The starting design is a 76-residue minibinder that rests its N-terminal loop and first two helices against ribose-5-phosphate isomerase A from Haloarcula marismortui.

Target sequence: MKQGGSDAAKQAAGESAAEAVEDATVVGLGTGSTAAYAIRAIGQAVDAGLDVVGVPTSFQSRQLARDCGIPLADLDDVSVDLAIDGADEVASGNLIKGGGAAHAREKIVDASADRFLVVADPTKEAAVLSYPVPVEVLPMARSTVVTAVEELGGDPTLRRAERKDGPVVTDNGNLVLDCDFNSIHDPAALASDLAALPGVVEHGLFVGMADEIHVGTADGVTVRTLSK

Starting binder sequence: STELTENDRIYLQFIHSIKDYFRENGLPMIDFQDLVSVLNEQGGLSEMTEEELREILAEFGLDLDDFPQFKPYLKR

Here is the predicted structure of the unmutated complex.
Amino acid sequence: MKQGGSDAAKQAAGESAAEAVEDATVVGLGTGSTAAYAIRAIGQAVDAGLDVVGVPTSFQSRQLARDCGIPLADLDDVSVDLAIDGADEVASGNLIKGGGAAHAREKIVDASADRFLVVADPTKEAAVLSYPVPVEVLPMARSTVVTAVEELGGDPTLRRAERKDGPVVTDNGNLVLDCDFNSIHDPAALASDLAALPGVVEHGLFVGMADEIHVGTADGVTVRTLSK
Amino acid sequence: STELTENDRIYLQFIHSIKDYFRENGLPMIDFQDLVSVLNEQGGLSEMTEEELREILAEFGLDLDDFPQFKPYLKR
């Protein structure tokens, strides 16, 4: 499901979440097109005098934050009050993330935040998670993790560059397996099983981590509290 | 498919050679991470000319001549 919603829906969601950022907030800056609208809105608020510091989740988010004039900090120096990030799929308060191969860093930032706001358009919502789960693996572990994922009932595929010949390599230097588990009825159990595999750096299941979702449409935004 | 081609393995070797270079020379690992993100957009060594790769590396203070074993895999 890489088609995402309309730009208007993404913009509405991102701008809605950005309104939660107050003076003196340390804000986690997510990755992807919907999160980018939140970053731009925060940047506009900074131009108008808002006092915030951003913690980026990727090269993309860091570059955009710098272009928008958002001062940046490292987790070694600050604690994150609020994180704003997108998702590839949302079901019952659980997320699949990692379509941009940034999920290891996203999970670090999003999990450390006092509050984590998800921004989405309606195409990301599902009754049950079924999007392929991205799994970042050390290159040495590629074949053993493939076998282990198959034993868990998944169908792994090595992620390749969209229009080029070559594998996707994360900014940590690792490979990504896109693992199709069909319907994921127990995301917590699957997340635990994936995390236990030697050589898995991080997986794309964000179980019970998000506090709110902002769902944008061309006509407005629905904000919902998520159960943890 | 879950398999790596020979070109995929060479690209990974290139990335890890750069990582080792950053580590051995005390360079900021955040810059390595940024460089990998830029290189990932290119899709592999065979998708870049020598000039293109030199320009990317130069933005990060690197010189392709420190990685000469990878030149044969670049696009003509």

All structures and binding changes here are computed predictions, with nothing measured at the bench.

The binder's opening loop lies along target Arg142 and Leu158. In helix 1, binder Asp8 forms a salt bridge with target Arg160, while binder Tyr11, Leu12 and His16 cover a nonpolar patch made of target Pro139, Pro167, Val169 and Leu175. Helix 2 faces target Phe59, Arg62, Arg105 and Asp171. Each mutant is made from the current lead, meaning the best design so far, and compared with it.

## Mutant 1

What does I30E+Q33E+S46A do to the starting design?

Prediction: Binding is essentially unchanged in the model, and the swaps are dropped. In binder helix 2, Glu30 keeps isoleucine's contact with target Arg62 and adds salt bridges to Arg62 and Arg66. Binder Glu33 replaces a hydrogen bond to target Arg105 with salt bridges to Arg62 and Arg105. Binder loop position 46 loses only a glancing contact. The new charge pairs look favorable, so the contacts leave the flat result unexplained.

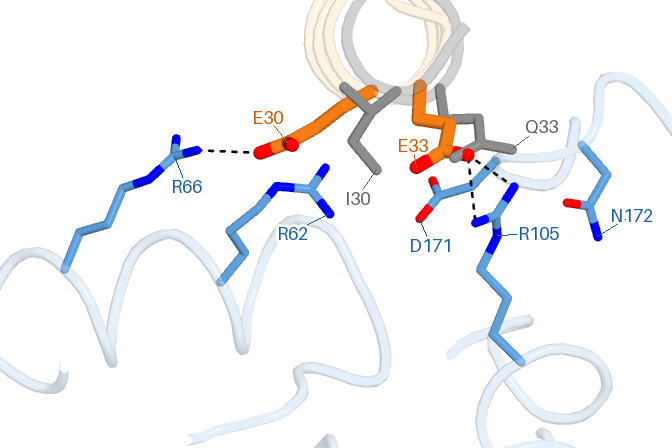
Q33E and I30E, with old side chains in gray, new ones in orange, and target residues including Arg62, Arg66 and Arg105 in blue. Only one of the repeated predictions is pictured each time, with dashes for its possible hydrogen bonds; a bond that most other predictions lack is treated as absent in the text.

## Mutant 2

How does T2L+D8Q+V36N fare?

Prediction: The modelled interaction gets far weaker, and the binder cannot be placed reliably. In the current lead, binder Thr2 touches target Val146 and Pro156, binder Asp8 pairs with target Arg160, and binder Val36 lies against target Val169 and Asp171. Removing the charge or making position 36 polar could plausibly hurt, but no swap can be singled out.

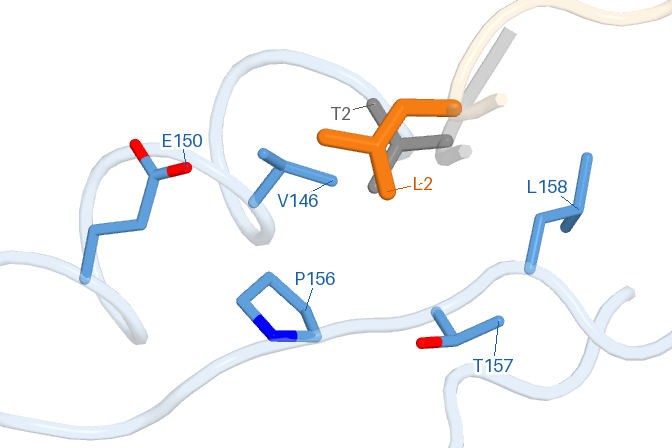
T2L beside target Val146, Pro156 and Leu158.

## Mutant 3

What follows from E3A+I30Q+V38W?

Prediction: These swaps are expected to impair binding. Alanine at binder loop position 3 cannot keep glutamate's salt bridge to target Arg142. Binder Gln30 exchanges packing against target Arg62 for a hydrogen bond, and binder Trp38 finds no lasting partner. Binder Leu4 also leaves target Leu158 and Leu175, so a loosened opening loop may contribute.

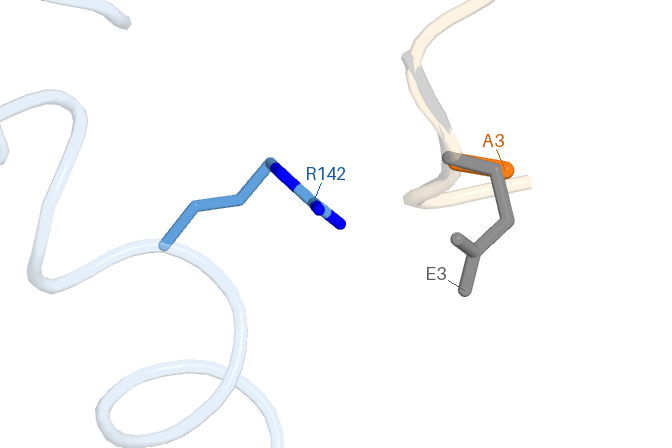
E3A next to target Arg142.

## Mutant 4

Where does L12V+V38I+E41Y leave the interaction?

Prediction: It gets weaker in the model. Binder Leu12 reaches target Pro139, Val169 and Leu175, whereas the shorter valine reaches only Pro139. In binder helix 2, Ile38 loses a faint contact with target Phe59, and Tyr41 merely brushes target Lys164, as glutamate did. The cost cannot be assigned to any one swap.

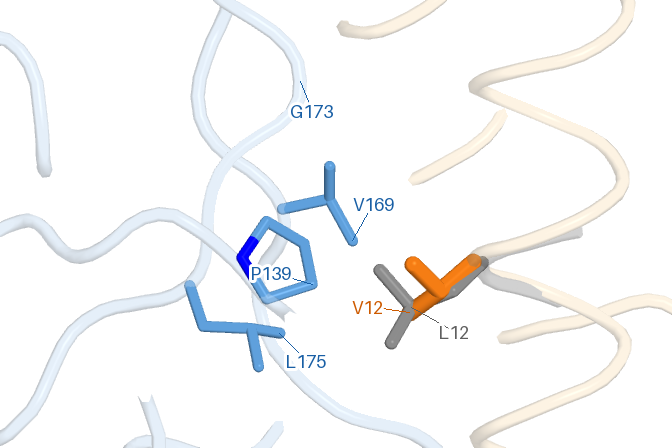
L12V among target Pro139, Val169 and Leu175.

## Mutant 5

What does Q33E do by itself?

Prediction: Modelled binding is reduced. Binder Glu33 turns the hydrogen bond with target Arg105 into a salt bridge but stays against target Asp171, whose negative charge may offset the gain in this setting. Elsewhere, binder Glu3 loses its salt bridge to target Arg142, and binder Gly43 its backbone hydrogen bond to target Gly166.

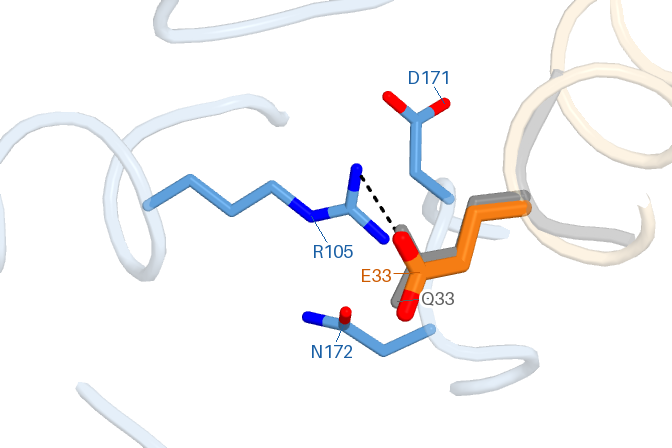
Q33E with target Arg105, Asp171 and Asn172.

## Mutant 6

How does L12I+I15T+D34F compare with the current lead?

Prediction: The modelled interaction is weaker. In binder helix 1, Ile12 loses leucine's contact with target Val169, though Thr15 now settles against that residue. Binder Phe34 still meets target Phe59 but cannot form aspartate's salt bridge with target Arg62. The missing acid is one possible cause among several.

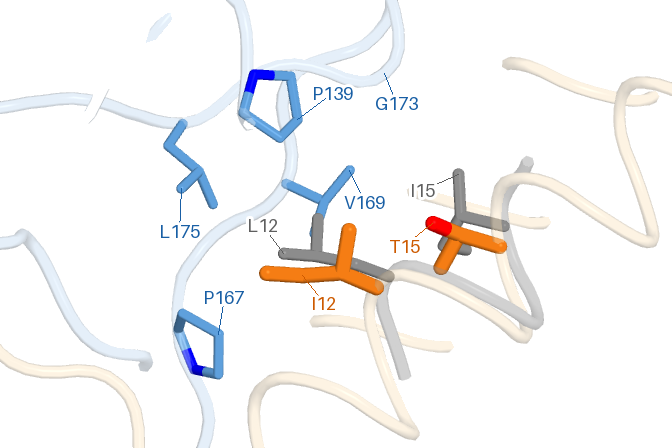
L12I and I15T near target Pro139, Val169 and Leu175.

## Mutant 7

What is the effect of D34R?

Prediction: The swap is predicted to impair binding. Binder Arg34 keeps contact with target Phe59, but the salt bridge to target Arg62 disappears. This face of helix 2 looks toward target arginines, so it probably suits a negative side chain better than a positive one.

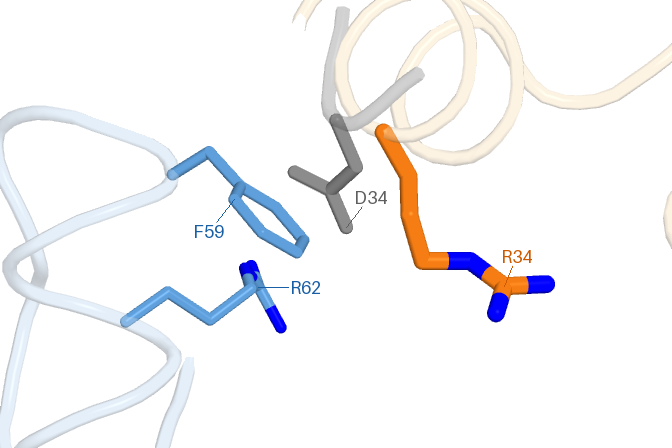
D34R beside target Phe59 and Arg62.

## Mutant 8

How does the design respond to T2N?

Prediction: Computed binding is reduced. Binder Asn2 retains the backbone hydrogen bond to target Arg142 and the contact with target Val146, but no longer touches target Pro156. Threonine's methyl group may fit this small nonpolar surface better than an amide does.

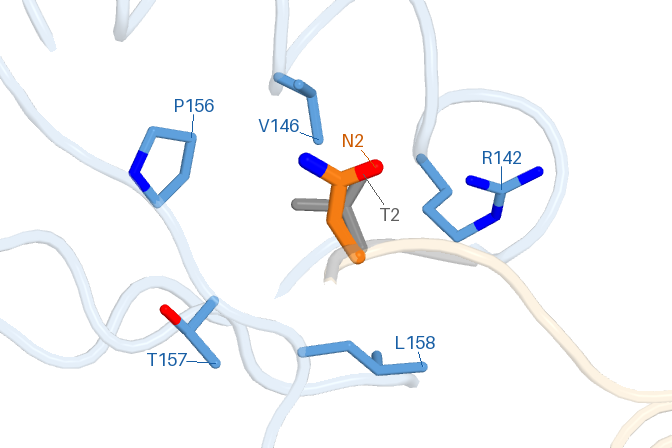
T2N with target Arg142, Val146 and Pro156.

## Mutant 9

What happens with L4W+D8H+Y11W?

Prediction: Modelled binding falls sharply, leaving no trustworthy bound arrangement. In the current lead, binder Leu4 nestles against target Arg142, Leu158 and Leu175, and binder Tyr11 covers target Pro167 and Val169. Tryptophans may crowd these sites, while D8H removes the acid that pairs with target Arg160. Mutant 2 also loses binder Asp8, which is suggestive, although neither mutant isolates it.

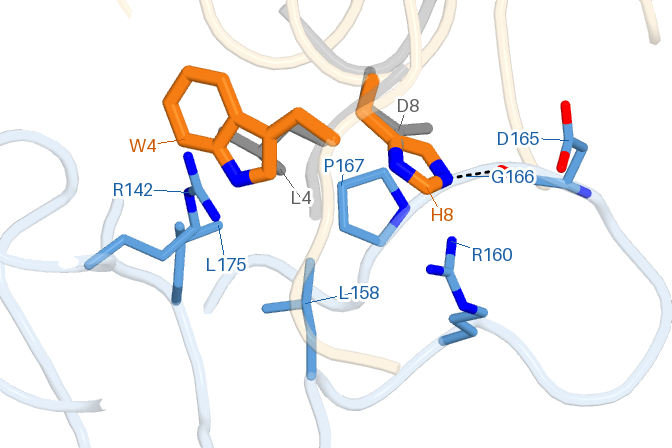
D8H and L4W near target Arg142, Leu158, Arg160 and Leu175.

## Mutant 10

What comes of P28S+I30E+A58E?

Prediction: Expected binding stays about level, so the starting design remains the current lead. Binder positions 28, in a loop, and 58, in helix 3, make no stable target contact before or after. Binder Glu30 adds a salt bridge to target Arg62, but binder Leu4 slips off target Leu158 and Leu175. Gains and losses may cancel.

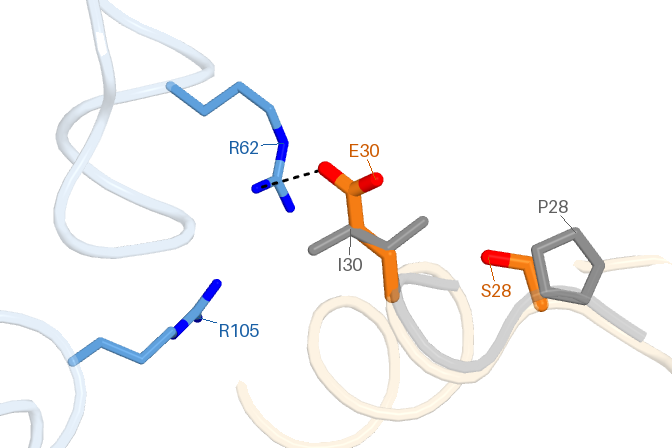
I30E and P28S, shown with target Arg62 and Arg105.

## Mutant 11

Which way, if any, does V38Y move the interaction?

Prediction: It becomes slightly weaker in the model. Binder Tyr38 leans against target Phe59, which valine only grazed. However, binder Tyr11 loses target Pro167 and binder Gly43 loses its hydrogen bond to target Gly166, perhaps because the larger ring shifts the binder a little.

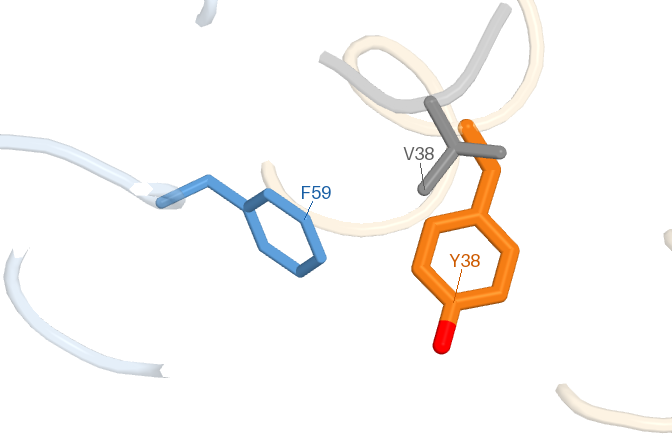
V38Y beside target Phe59.

## Mutant 12

What does I30E+Q33E+D34E do?

Prediction: The modelled interaction gets stronger, and this mutant becomes the current lead. Binder Glu30 stays against target Arg62 and gains a salt bridge to target Arg66. Binder Glu33 bridges target Arg62 and Arg105, replacing glutamine's hydrogen bond. Binder Glu34 keeps target Phe59 but gives up aspartate's pairing with Arg62. Because Q33E alone reduces predicted binding and mutant 1 leaves it level, the glutamates seem to work as a group across this basic patch.

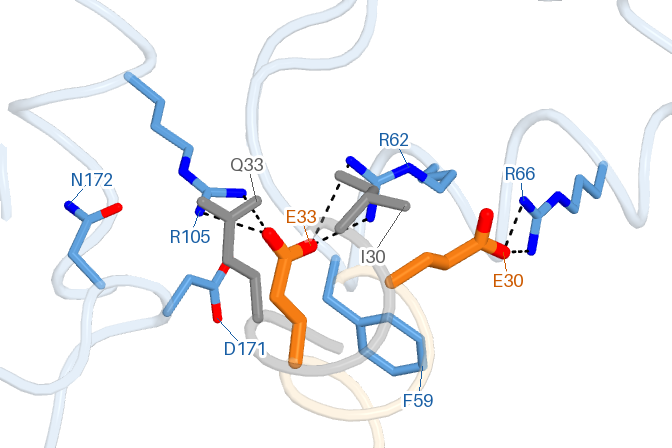
Q33E and I30E facing target Phe59, Arg62, Arg66 and Arg105.

## Mutant 13

How does E33V affect the new current lead?

Prediction: It is expected to impair binding severely. Binder Val33 touches target Asp171 but cannot keep the salt bridges to target Arg62 and Arg105. Helix 1 is disturbed too, with binder Leu12 leaving target Pro139 and binder His16 losing its hydrogen bond to target Gly173. Position 33 appears to need a polar group that can engage the arginines.

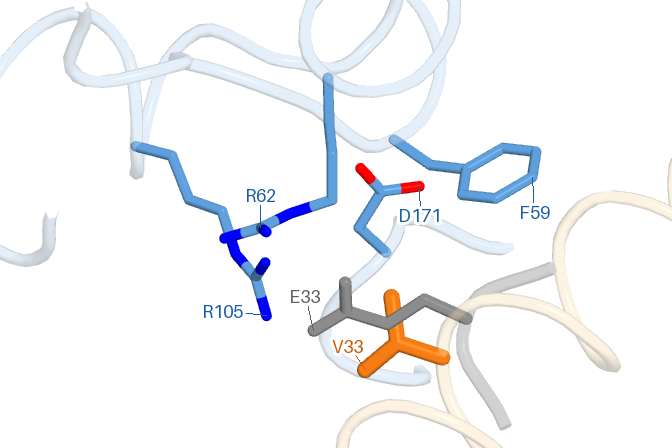
E33V among target Arg62, Arg105 and Asp171.

## Mutant 14

What is the outcome of T2N+S37E+L45F?

Prediction: Computed binding is about the same, and the swaps are not kept. Binder Asn2 again loses target Pro156. Binder Glu37 gives up serine's contact with target Phe59 and sits near the like-charged target Asp171, while binder loop position 45 remains unengaged. New contacts, including binder Ile15 with target Val169 and binder Glu33 with target Phe59, may compensate.

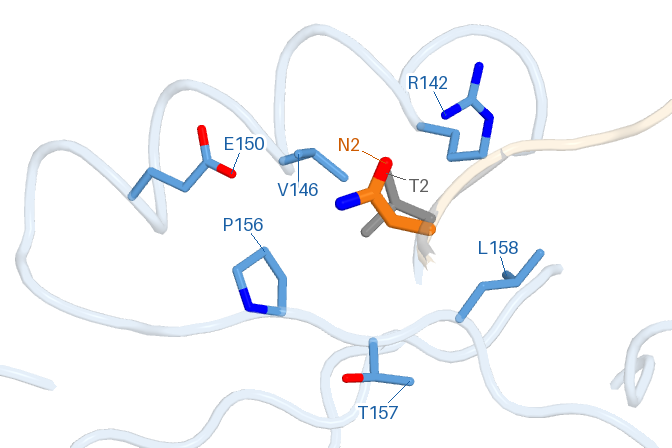
T2N near target Arg142, Val146 and Pro156.

## Mutant 15

How does S37F fare?

Prediction: Modelled binding is slightly improved, and the swap joins the current lead. Binder Ser37 touches only target Phe59, whereas phenylalanine also reaches target Gln60. An aromatic ring probably covers this helical surface more fully, although binder Tyr11 loses contact with target Pro167.

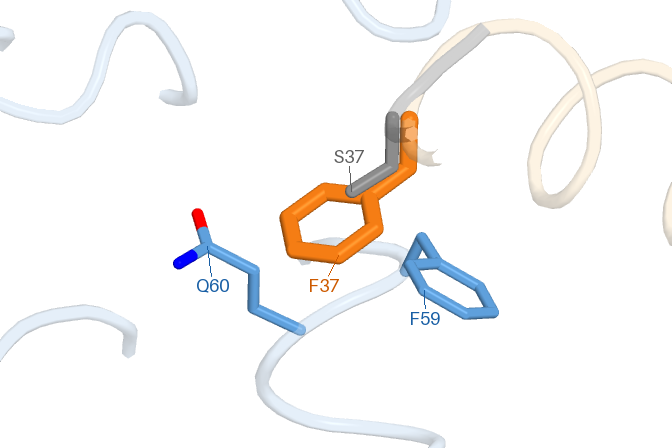
S37F with target Phe59 and Gln60.

## Mutant 16

What results from H16N?

Prediction: The modelled interaction gets weaker, so histidine stays. Binder His16 rests against target Pro139 and hydrogen-bonds to the backbone of target Gly173, and asparagine maintains neither contact. Although it can form hydrogen bonds, it likely lacks the reach and ring surface this helix 1 site needs.

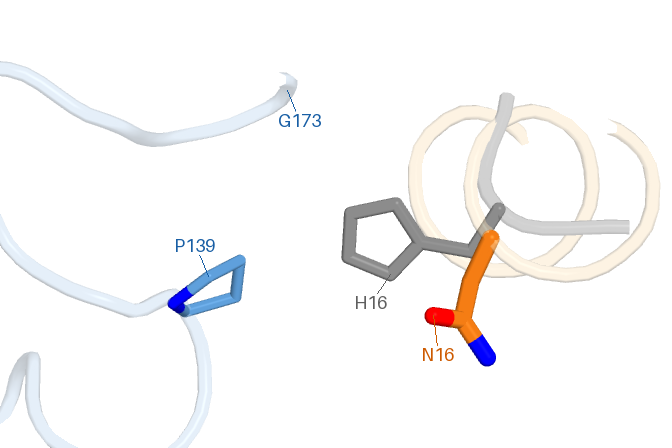
H16N beside target Pro139 and Gly173.

## Mutant 17

What does L12V+K19M+Q42E do?

Prediction: The combination is predicted to improve binding and becomes the current lead. Binder Leu12, by now touching only target Leu175, gives way to a valine against target Pro139. Binder Met19 loses lysine's hydrogen bond to the backbone of target Asn172, and binder position 42 only skims target Lys164 either way. Binder Tyr11 regains target Pro167. These contacts do not clearly explain the gain, and the opposite result in mutant 4 cautions against crediting L12V alone.

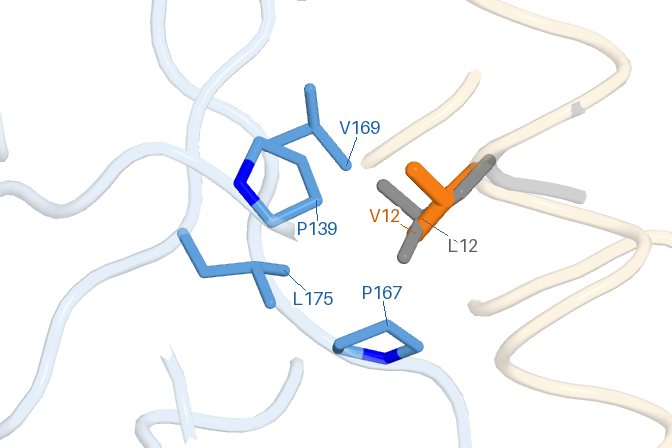
L12V near target Pro139, Pro167, Val169 and Leu175.

## The final design

The best design overall is mutant 17, which carries L12V+K19M+I30E+Q33E+D34E+S37F+Q42E. Its predicted binding is far stronger than the starting design's, and its interface is modelled with confidence.

Final binder sequence: STELTENDRIYVQFIHSIMDYFRENGLPMEDFEELVFVLNEEGGLSEMTEEELREILAEFGLDLDDFPQFKPYLKR

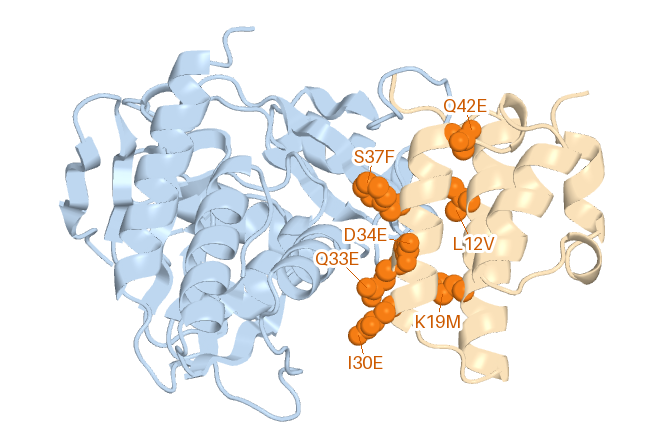
The whole final complex, with the target in pale blue, the binder in pale orange and side chains that differ from the start as orange spheres.

## What this target wants

On binder helix 2, the predictions favor glutamates at positions 30, 33 and 34 together, facing the patch around target Arg62, Arg66 and Arg105. Binder Glu33 is central to that group, though unhelpful when introduced alone. Phenylalanine at binder position 37 adds a small predicted benefit against target Phe59 and Gln60.

In the binder's opening loop and helix 1, single swaps support Thr2 against target Pro156 and His16 against target Pro139 and Gly173. Combined swaps suggest, less firmly, keeping acids at binder positions 3 and 8 for target Arg142 and Arg160, along with binder Leu4, Tyr11 and Val36 for packing. Binder position 12 accepts leucine or valine, depending on the accompanying swaps.

The predictions disfavor valine at binder position 33, arginine at 34, asparagine at 16 and added bulk at 38. They also warn against judging a swap by one new salt bridge, since a local gain often comes with losses elsewhere in the interface.